Designing a minibinder against a LytR/AlgR family response regulator

The starting design was a 68-residue minibinder with two helices lying against its target, a LytR/AlgR family response regulator transcription factor from Actinomycetes.

Target sequence: MNAAVDYPQTAPASLRVLAVDDEPPALDELAFLLRADPRVAKVTTATDATEALRVLRDTDVDAVFLDIRMPGLDGMELARLLARFAKPPAIVFVTAYDDRAAEAFDLGVTDYVRKPVQADRVAESLRRG

Starting design: SMTEKELWDEFIELVDRHQELYRRYERLKRRRERGEDGEDEEEEREVIELMREVERRIEEVADALSEQ

Folding the sequences together gives this model.
């Protein structure tokens, strides 16, 4: 037995997450909470649908945390497009206050989280996804 | 036929084009709501039609990507 060999006691962080929000302070707060979670290996951020799609083209993403209200192609529209992929990422909506939960349910999103976002709520969403 | 990379590049370009058209539509709409006459009605209709065409192409490319 080599005494210098350490065996990990927990599984390493594995989730690759994309956070999307057109408001930088909200995006930064969400990214901070996601990066603090032990299941998350990488967080990439985007401020609109175009940037989000570039991330999805260039990297593997396990989950997308997505604000519904954005100018132009909003988060609901982006989620609908993503749901058509052969292997869609898990989708978690993050929103200040919105009665669009029925639409989210119809898309089969993983979770629907109300702002302001808290660490325990993020952890619950990641467990579902 | 297009490669997966070419499909992704077109998809992103189309979404970016749609956002440009949306911003142009918003500017035209605001001008009309302020009562600025006649100058923009045909242009507004043209922008709406272009957005619809881009949306249709977005759907086609999304379908093609779903098969990758």
């Amino acid at each position: 037995m080599n005494a210098a060999v350490d065996y990990p006691q927990t599984a390493p962080a594995s989730l690759r997450v994309l956070a999307v929000d057109d408001e930088p302070p909200a995006l930064d707060e969400l990214a901070f909470l996601l990066r603090a979670d032990p299941r998350v290996a990488k967080v990439t951020t985007a401020t609109d649908a175009t940037e989000a799609l570039r991330v999805l083209r260039d990297t593997d993403v396990d989950a997308v945390f997505l604000d519904i209200r954005m100018p132009g192609l909003d988060g609901m529209e982006l989620a609908r497009l993503l749901a058509r992929f052969a292997k869609p990422p898990a989708i978690v909506f993050v929103t200040a206050y919105d009665d669009r939960a029925a639409e989210a349910f119809d898309l089969g999103v993983t979770d629907y989280v109300r702002k302001p976002v808290q660490a325990d709520r993020v952890a619950e969403s990641l467990r579902r996804g | 036929s297009m490669t997966e990379k070419e499909l992704w590049d077109e998809f992103i370009e189309l979404v970016d084009r749609h956002q440009e058209l949306y911003r142009r539509y918003e500017r035209l709409k605001r001008r009309r709501e302020r009562g600025e006459d006649g100058e923009d009605e045909e242009e507004e209709r043209e922008v709406i039609e272009l957005m619809r065409e881009v949306e249709r192409r977005i759907e086609e490319v999304a379908d093609a990507l779903s098969e990758q």

The binder's first helix set W8, F11, I12 and V15 around target L53, with W8 also reaching target L56, R57 and F85. Its second helix ran past target L81, R84 and F85. All structures and binding effects described here were computed, not measured. Each step made substitutions in the best binder so far, called the incumbent.

The first step combined Q19M and E59R. Q19 had hydrogen-bonded to target T50, and E59 had formed a salt bridge and a backbone hydrogen bond with target R84. Put simply, the pair was predicted to leave the binder sticking about as before, and was not kept. M19 packed on target P71 and G72, perhaps offsetting the lost bonds, while R59 only grazed R84.

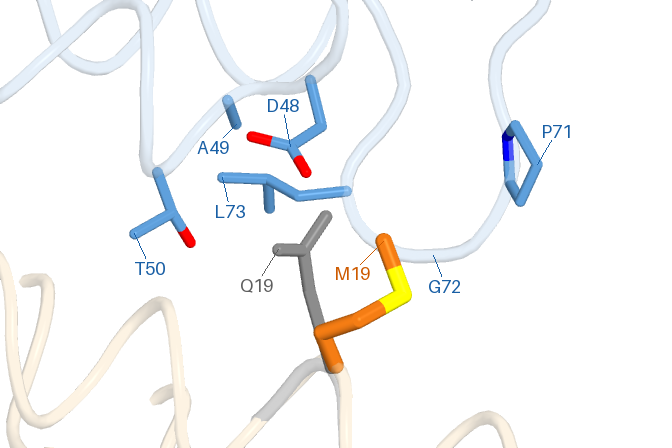
Q19M near target T50, P71 and G72, with the old side chain gray, the new one orange and target residues blue. The close-ups each come from a single predicted structure, whose polar contacts are dashed; the text goes by what most predictions agree on, which may be fewer bonds.

Next came D9Y, D16Y and Y22L. D9 had formed a salt bridge with target R57, while D16 rested on target T50 and Y22 on target G72. Predicted binding got far worse. The variant could not be placed with confidence, so there were no contacts to explain the loss.

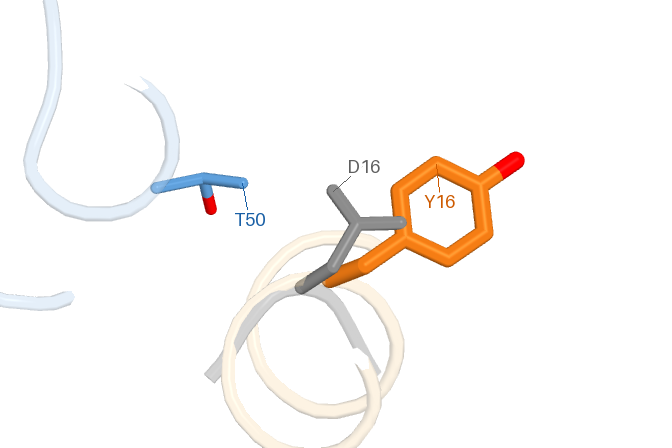
D16Y beside target T50, with the variant laid onto the earlier design's pose.

I12Y and D63T followed. I12 had packed against target L53, R54 and R57, and D63 had paired with the charge of target R84. The variant's modelled grip loosened greatly, and no reliable pose emerged. Tyrosine may have been too large for the space isoleucine filled.

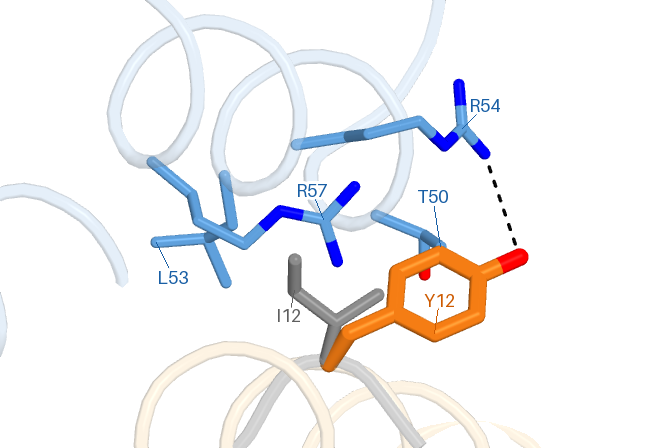
I12Y among target T50, L53, R54 and R57.

D9A, D63N and S66N changed the aspartates paired with target R57 and R84, and the serine resting on target F85. They rendered the binder less potent in the prediction. A9 made no lasting contact, N63 hydrogen-bonded to R84, and N66 turned from F85 to R84. Giving up the contacts with R57 and F85 may have contributed.

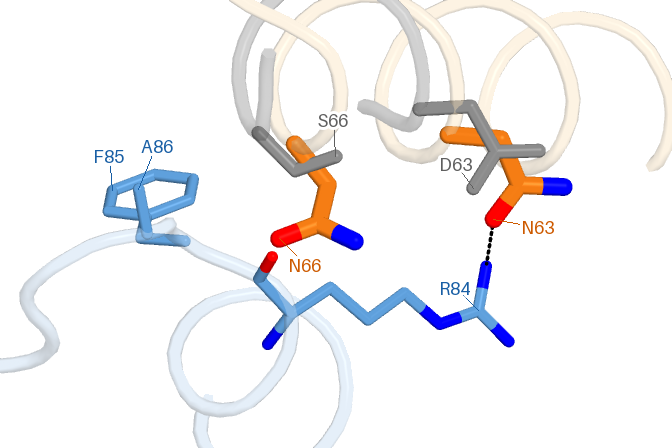
S66N and D63N near target R84 and F85.

The next step made D9E, D16E and E59S, at residues that had touched target R57, T50 and R84, respectively. This binder was expected to stick less tightly. E16 stayed on T50 and gained a salt bridge to target R54, but E9 lost steady contact and S59 hardly reached R84. The new charge pair apparently did not cover those losses.

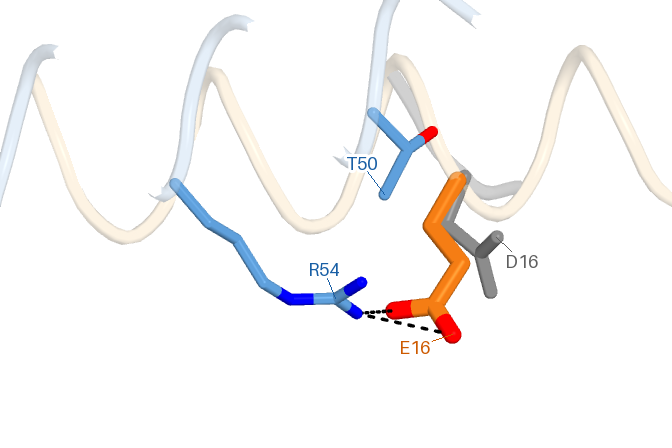
D16E with target T50 and R54.

F11S, V15I and E59G came next. F11 had packed on target L53, L81 and F85, V15 on target A49 and L53, and E59 had bonded to target R84. Computed binding got much worse. I15 additionally reached target L73, but S11 kept only L81, G59 lost contact, and binder I58 came off L81. Removing the phenyl ring probably hollowed out the hydrophobic center of the interface.

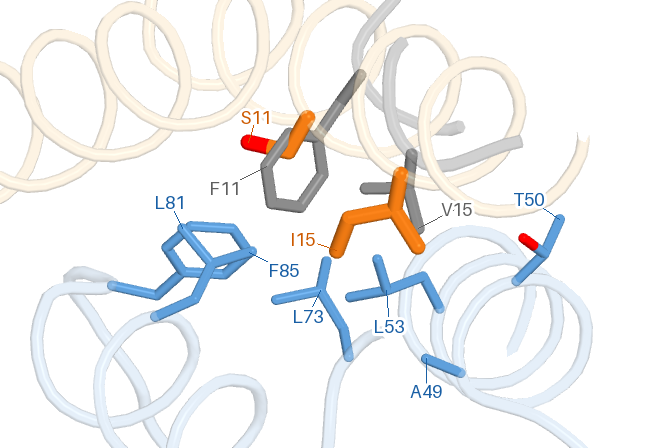
V15I and F11S against target A49, L53, L73, L81 and F85.

I12T, D16L and D63N altered the isoleucine on target L53, R54 and R57 and the aspartates at target T50 and R84. The predicted grip loosened drastically, leaving no trustworthy pose. A variant with D63N had kept its pose earlier, so suspicion fell on the smaller, more polar T12 or the nonpolar L16.

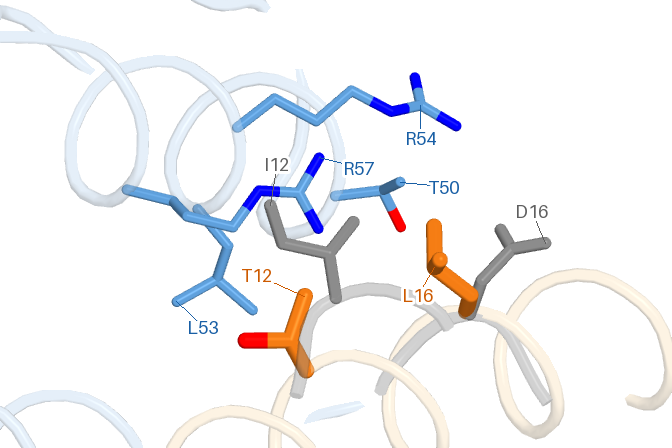
I12T and D16L near target T50, L53, R54 and R57.

D9E was then paired with Q19H, changing the residues bonded to target R57 and T50. The binder came out about equally potent in the model, and the starting design remained the incumbent. This time E9 held the salt bridge to R57, while H19 merely brushed target D48, P71 and G72. The glutamine's hydrogen bond seemed dispensable here.

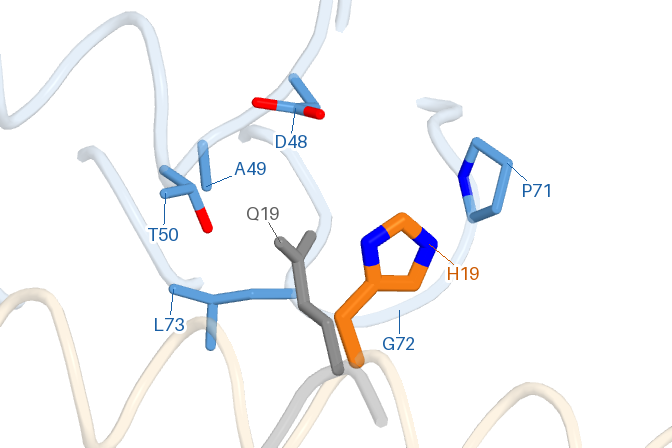
Q19H near target D48, P71 and G72.

D63N and S66M revisited the salt bridge to target R84 and the contact with target F85. They were predicted to make the binder stick less tightly. N63 hydrogen-bonded to R84 and M66 packed on it, while binder L65 took up F85. As in the earlier S66N variant, a larger residue had shifted off F85, though D63N accompanied both and could have shared the blame.

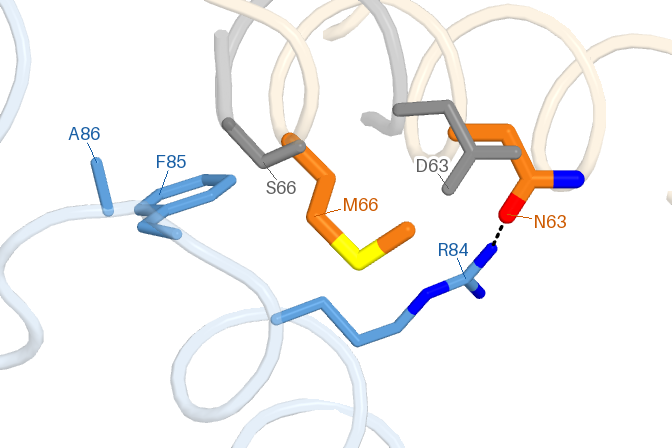
S66M and D63N beside target R84 and F85.

The next substitutions were D9N and H18Y. D9 had paired with target R57, whereas H18 had no steady contact. Predicted binding got better, and this variant became the incumbent. N9 kept a hydrogen bond to R57, Y18 packed on target G72 and L73, and binder L65 met target F85. The larger ring plausibly extended the interface onto that loop, since glycine leaves its backbone open to a flat side chain, but neither substitution was tested alone.

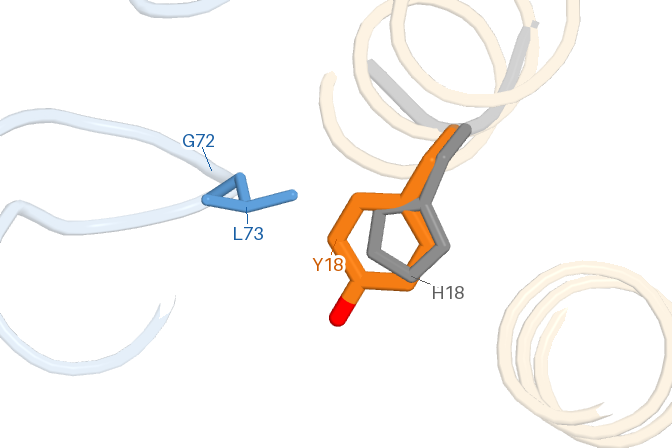
H18Y by target G72 and L73.

D16G and D63G removed side chains that had met target T50 and R84. The modelled grip loosened, so both were dropped. The glycines scarcely touched those partners, and binder Q19 lost a hydrogen bond it made in the incumbent to the backbone of target L73. Glycine also tends to destabilize helices, which may have added to the cost.

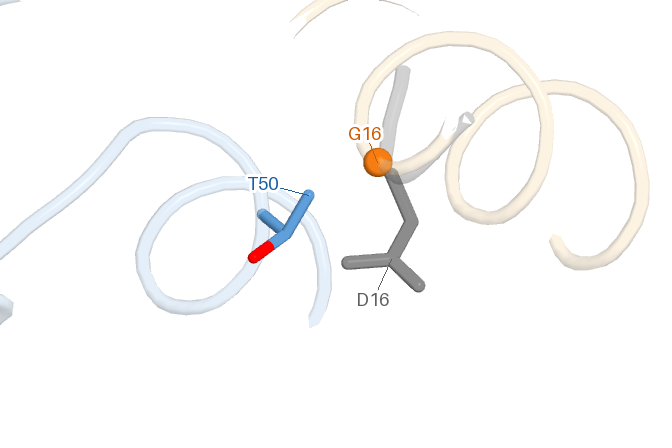
D16G beside target T50.

V15T and A62V followed. V15 had packed on target A49, L53 and L73, while A62 only skimmed target L81 and R84. They rendered the binder more potent by prediction and entered the incumbent. T15 exchanged L73 for target T50, and V62 packed on both L81 and R84, although binder F11 left target F85 and binder E59 approached the like charge of target E77. Valine may have filled a gap, and threonine may have suited the polar T50, but their shares could not be separated.

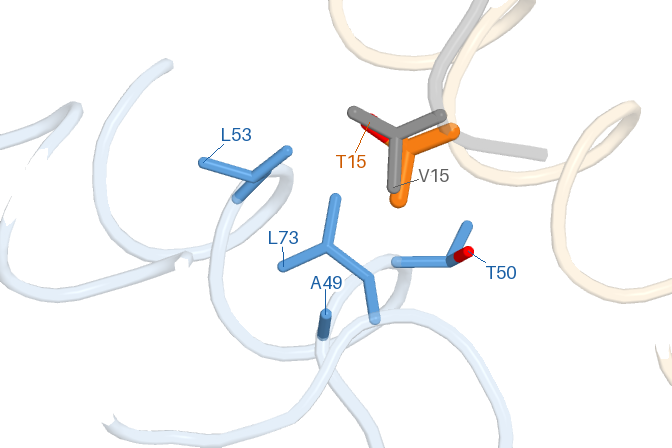
V15T among target A49, T50, L53 and L73.

Q19N, E55H and D63T came next. In the incumbent, Q19 hydrogen-bonded to the backbone of target P71 and L73, E55 lacked a steady partner, and D63 formed its salt bridge with target R84. The binder was predicted to stick more tightly, and all three were carried forward. N19 bonded to target T50 and the L73 backbone, H55 packed on and hydrogen-bonded to target E77, and T63 hydrogen-bonded to R84. Binder T15 also reached L73. Replacing an acid with a hydrogen-bond donor near E77 may have helped. The tolerance of D63T here also pointed to I12Y as the trouble in their earlier pairing.

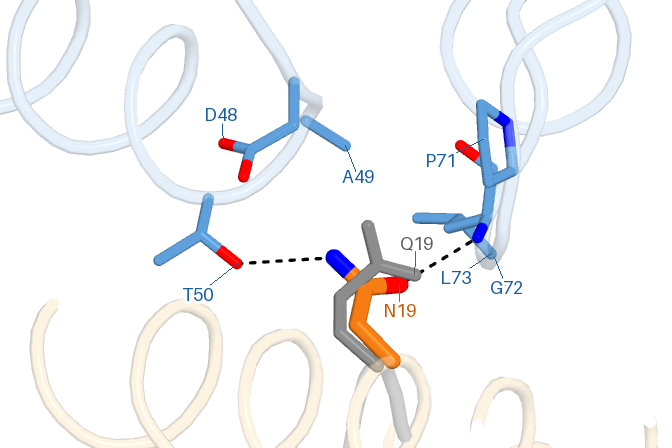
Q19N near target T50, P71 and L73.

I12Q, D16L and I58F changed residues packed on target L53, R54 and R57, on target T50, and on target L81, respectively. Computed binding got far worse, with no dependable pose to inspect. Every replacement of I12 had ended this way, suggesting a close fit there, although D16L had now accompanied two of them.

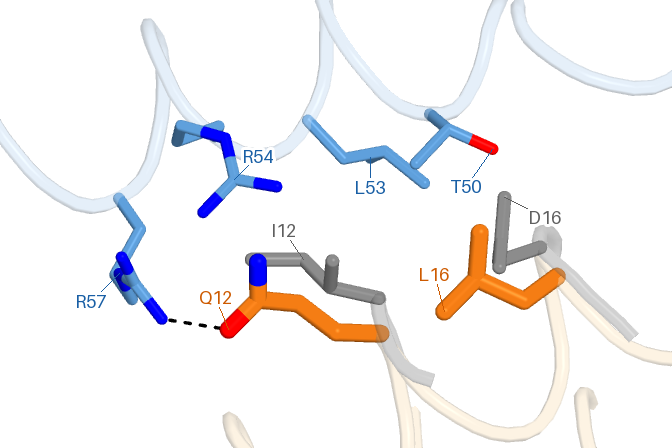
I12Q and D16L by target T50, L53, R54 and R57.

N9L, N19Q and E59Y were tried together. N9 had bonded to target R57, N19 to target T50 and L73, and E59 to target R84. The predicted grip loosened, and the incumbent stayed. Y59 hydrogen-bonded to target E77 and packed on target L81 and R84, but L9 lost R57, Q19 kept L73 without T50, and binder T15 left L73. The lost contacts apparently outweighed the tyrosine's gains.

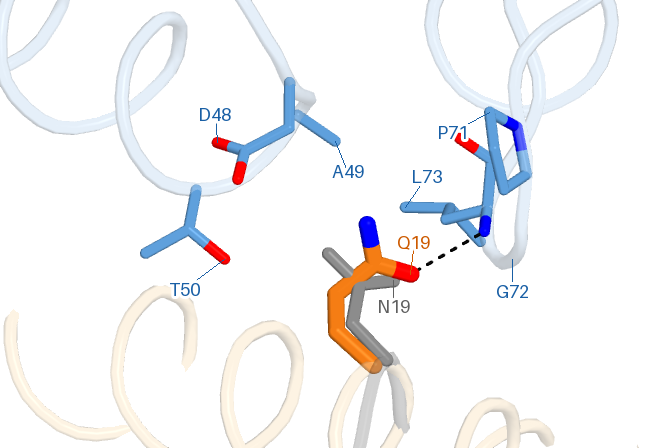
N19Q near target T50, G72 and L73.

Another step combined F11Y, N19Q and Y22N. F11 had packed on target L53 and L81, N19 had linked target T50 and L73, and Y22 had covered target P71 and G72. These rendered the binder far less potent in the model. Y11 exchanged L81 for target F85, Q19 again missed T50, and N22 kept only G72. A hydroxyl among the leucines and the lost ring on proline were both plausible costs.

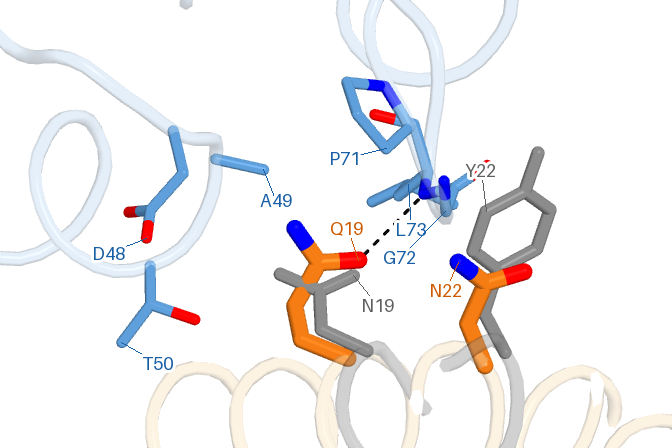
N19Q and Y22N by target T50, P71, G72 and L73.

Y18W and Y22L replaced the tyrosines on the target loop, where Y18 had touched G72 and L73, and Y22 had touched P71 and G72. The binder was predicted to stick far less tightly. W18 retained only L73 and L22 only G72, suggesting that the tyrosines fitted this loop better than the larger ring and the branched chain did.

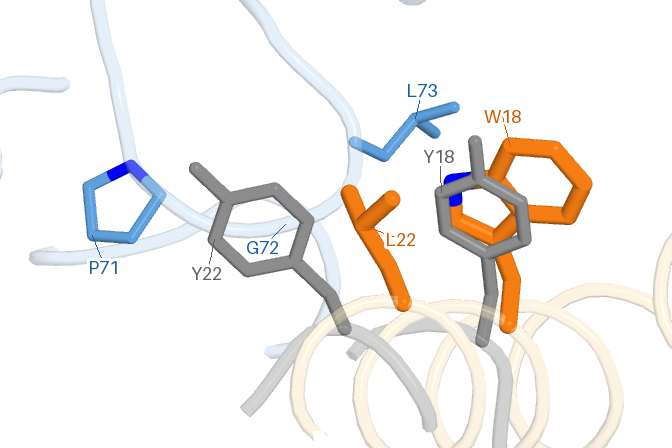
Y18W and Y22L against target P71, G72 and L73.

The best design overall carried D9N, V15T, H18Y, Q19N, E55H, A62V and D63T. It had a confidently modelled interface and was predicted to bind far better than the start.

Final design: SMTEKELWNEFIELTDRYNELYRRYERLKRRRERGEDGEDEEEEREVIELMREVHRRIEEVVTALSEQ

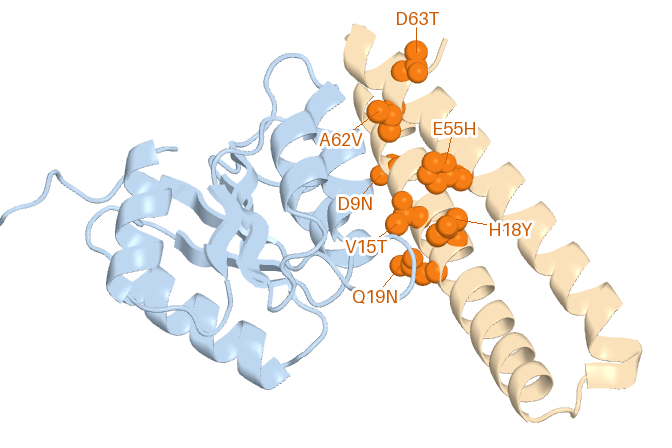
The final complex, with the target pale blue, the binder pale orange and side chains that differ from the start as orange spheres.

For this target, the predictions favored a hydrophobic center, with binder W8, F11 and I12 around target L53, and binder I58, V62 and L65 along target L81, R84 and F85. They favored tyrosines at binder positions 18 and 22 over the target's P71 to L73 loop, with compact, polar T15, D16 and N19 around target T50. At the edges, they favored hydrogen-bonding side chains: binder N9 for target R57, H55 for target E77, and T63, alongside the acidic E59, for target R84. Neutral partners could serve both arginines.

The predictions disfavored replacing binder F11, I12 or Y22, putting glycine or bulky residues at 16, losing the contact from 9, using tryptophan at 18 and enlarging S66. Because substitutions always came in groups, each of these preferences remained an inference.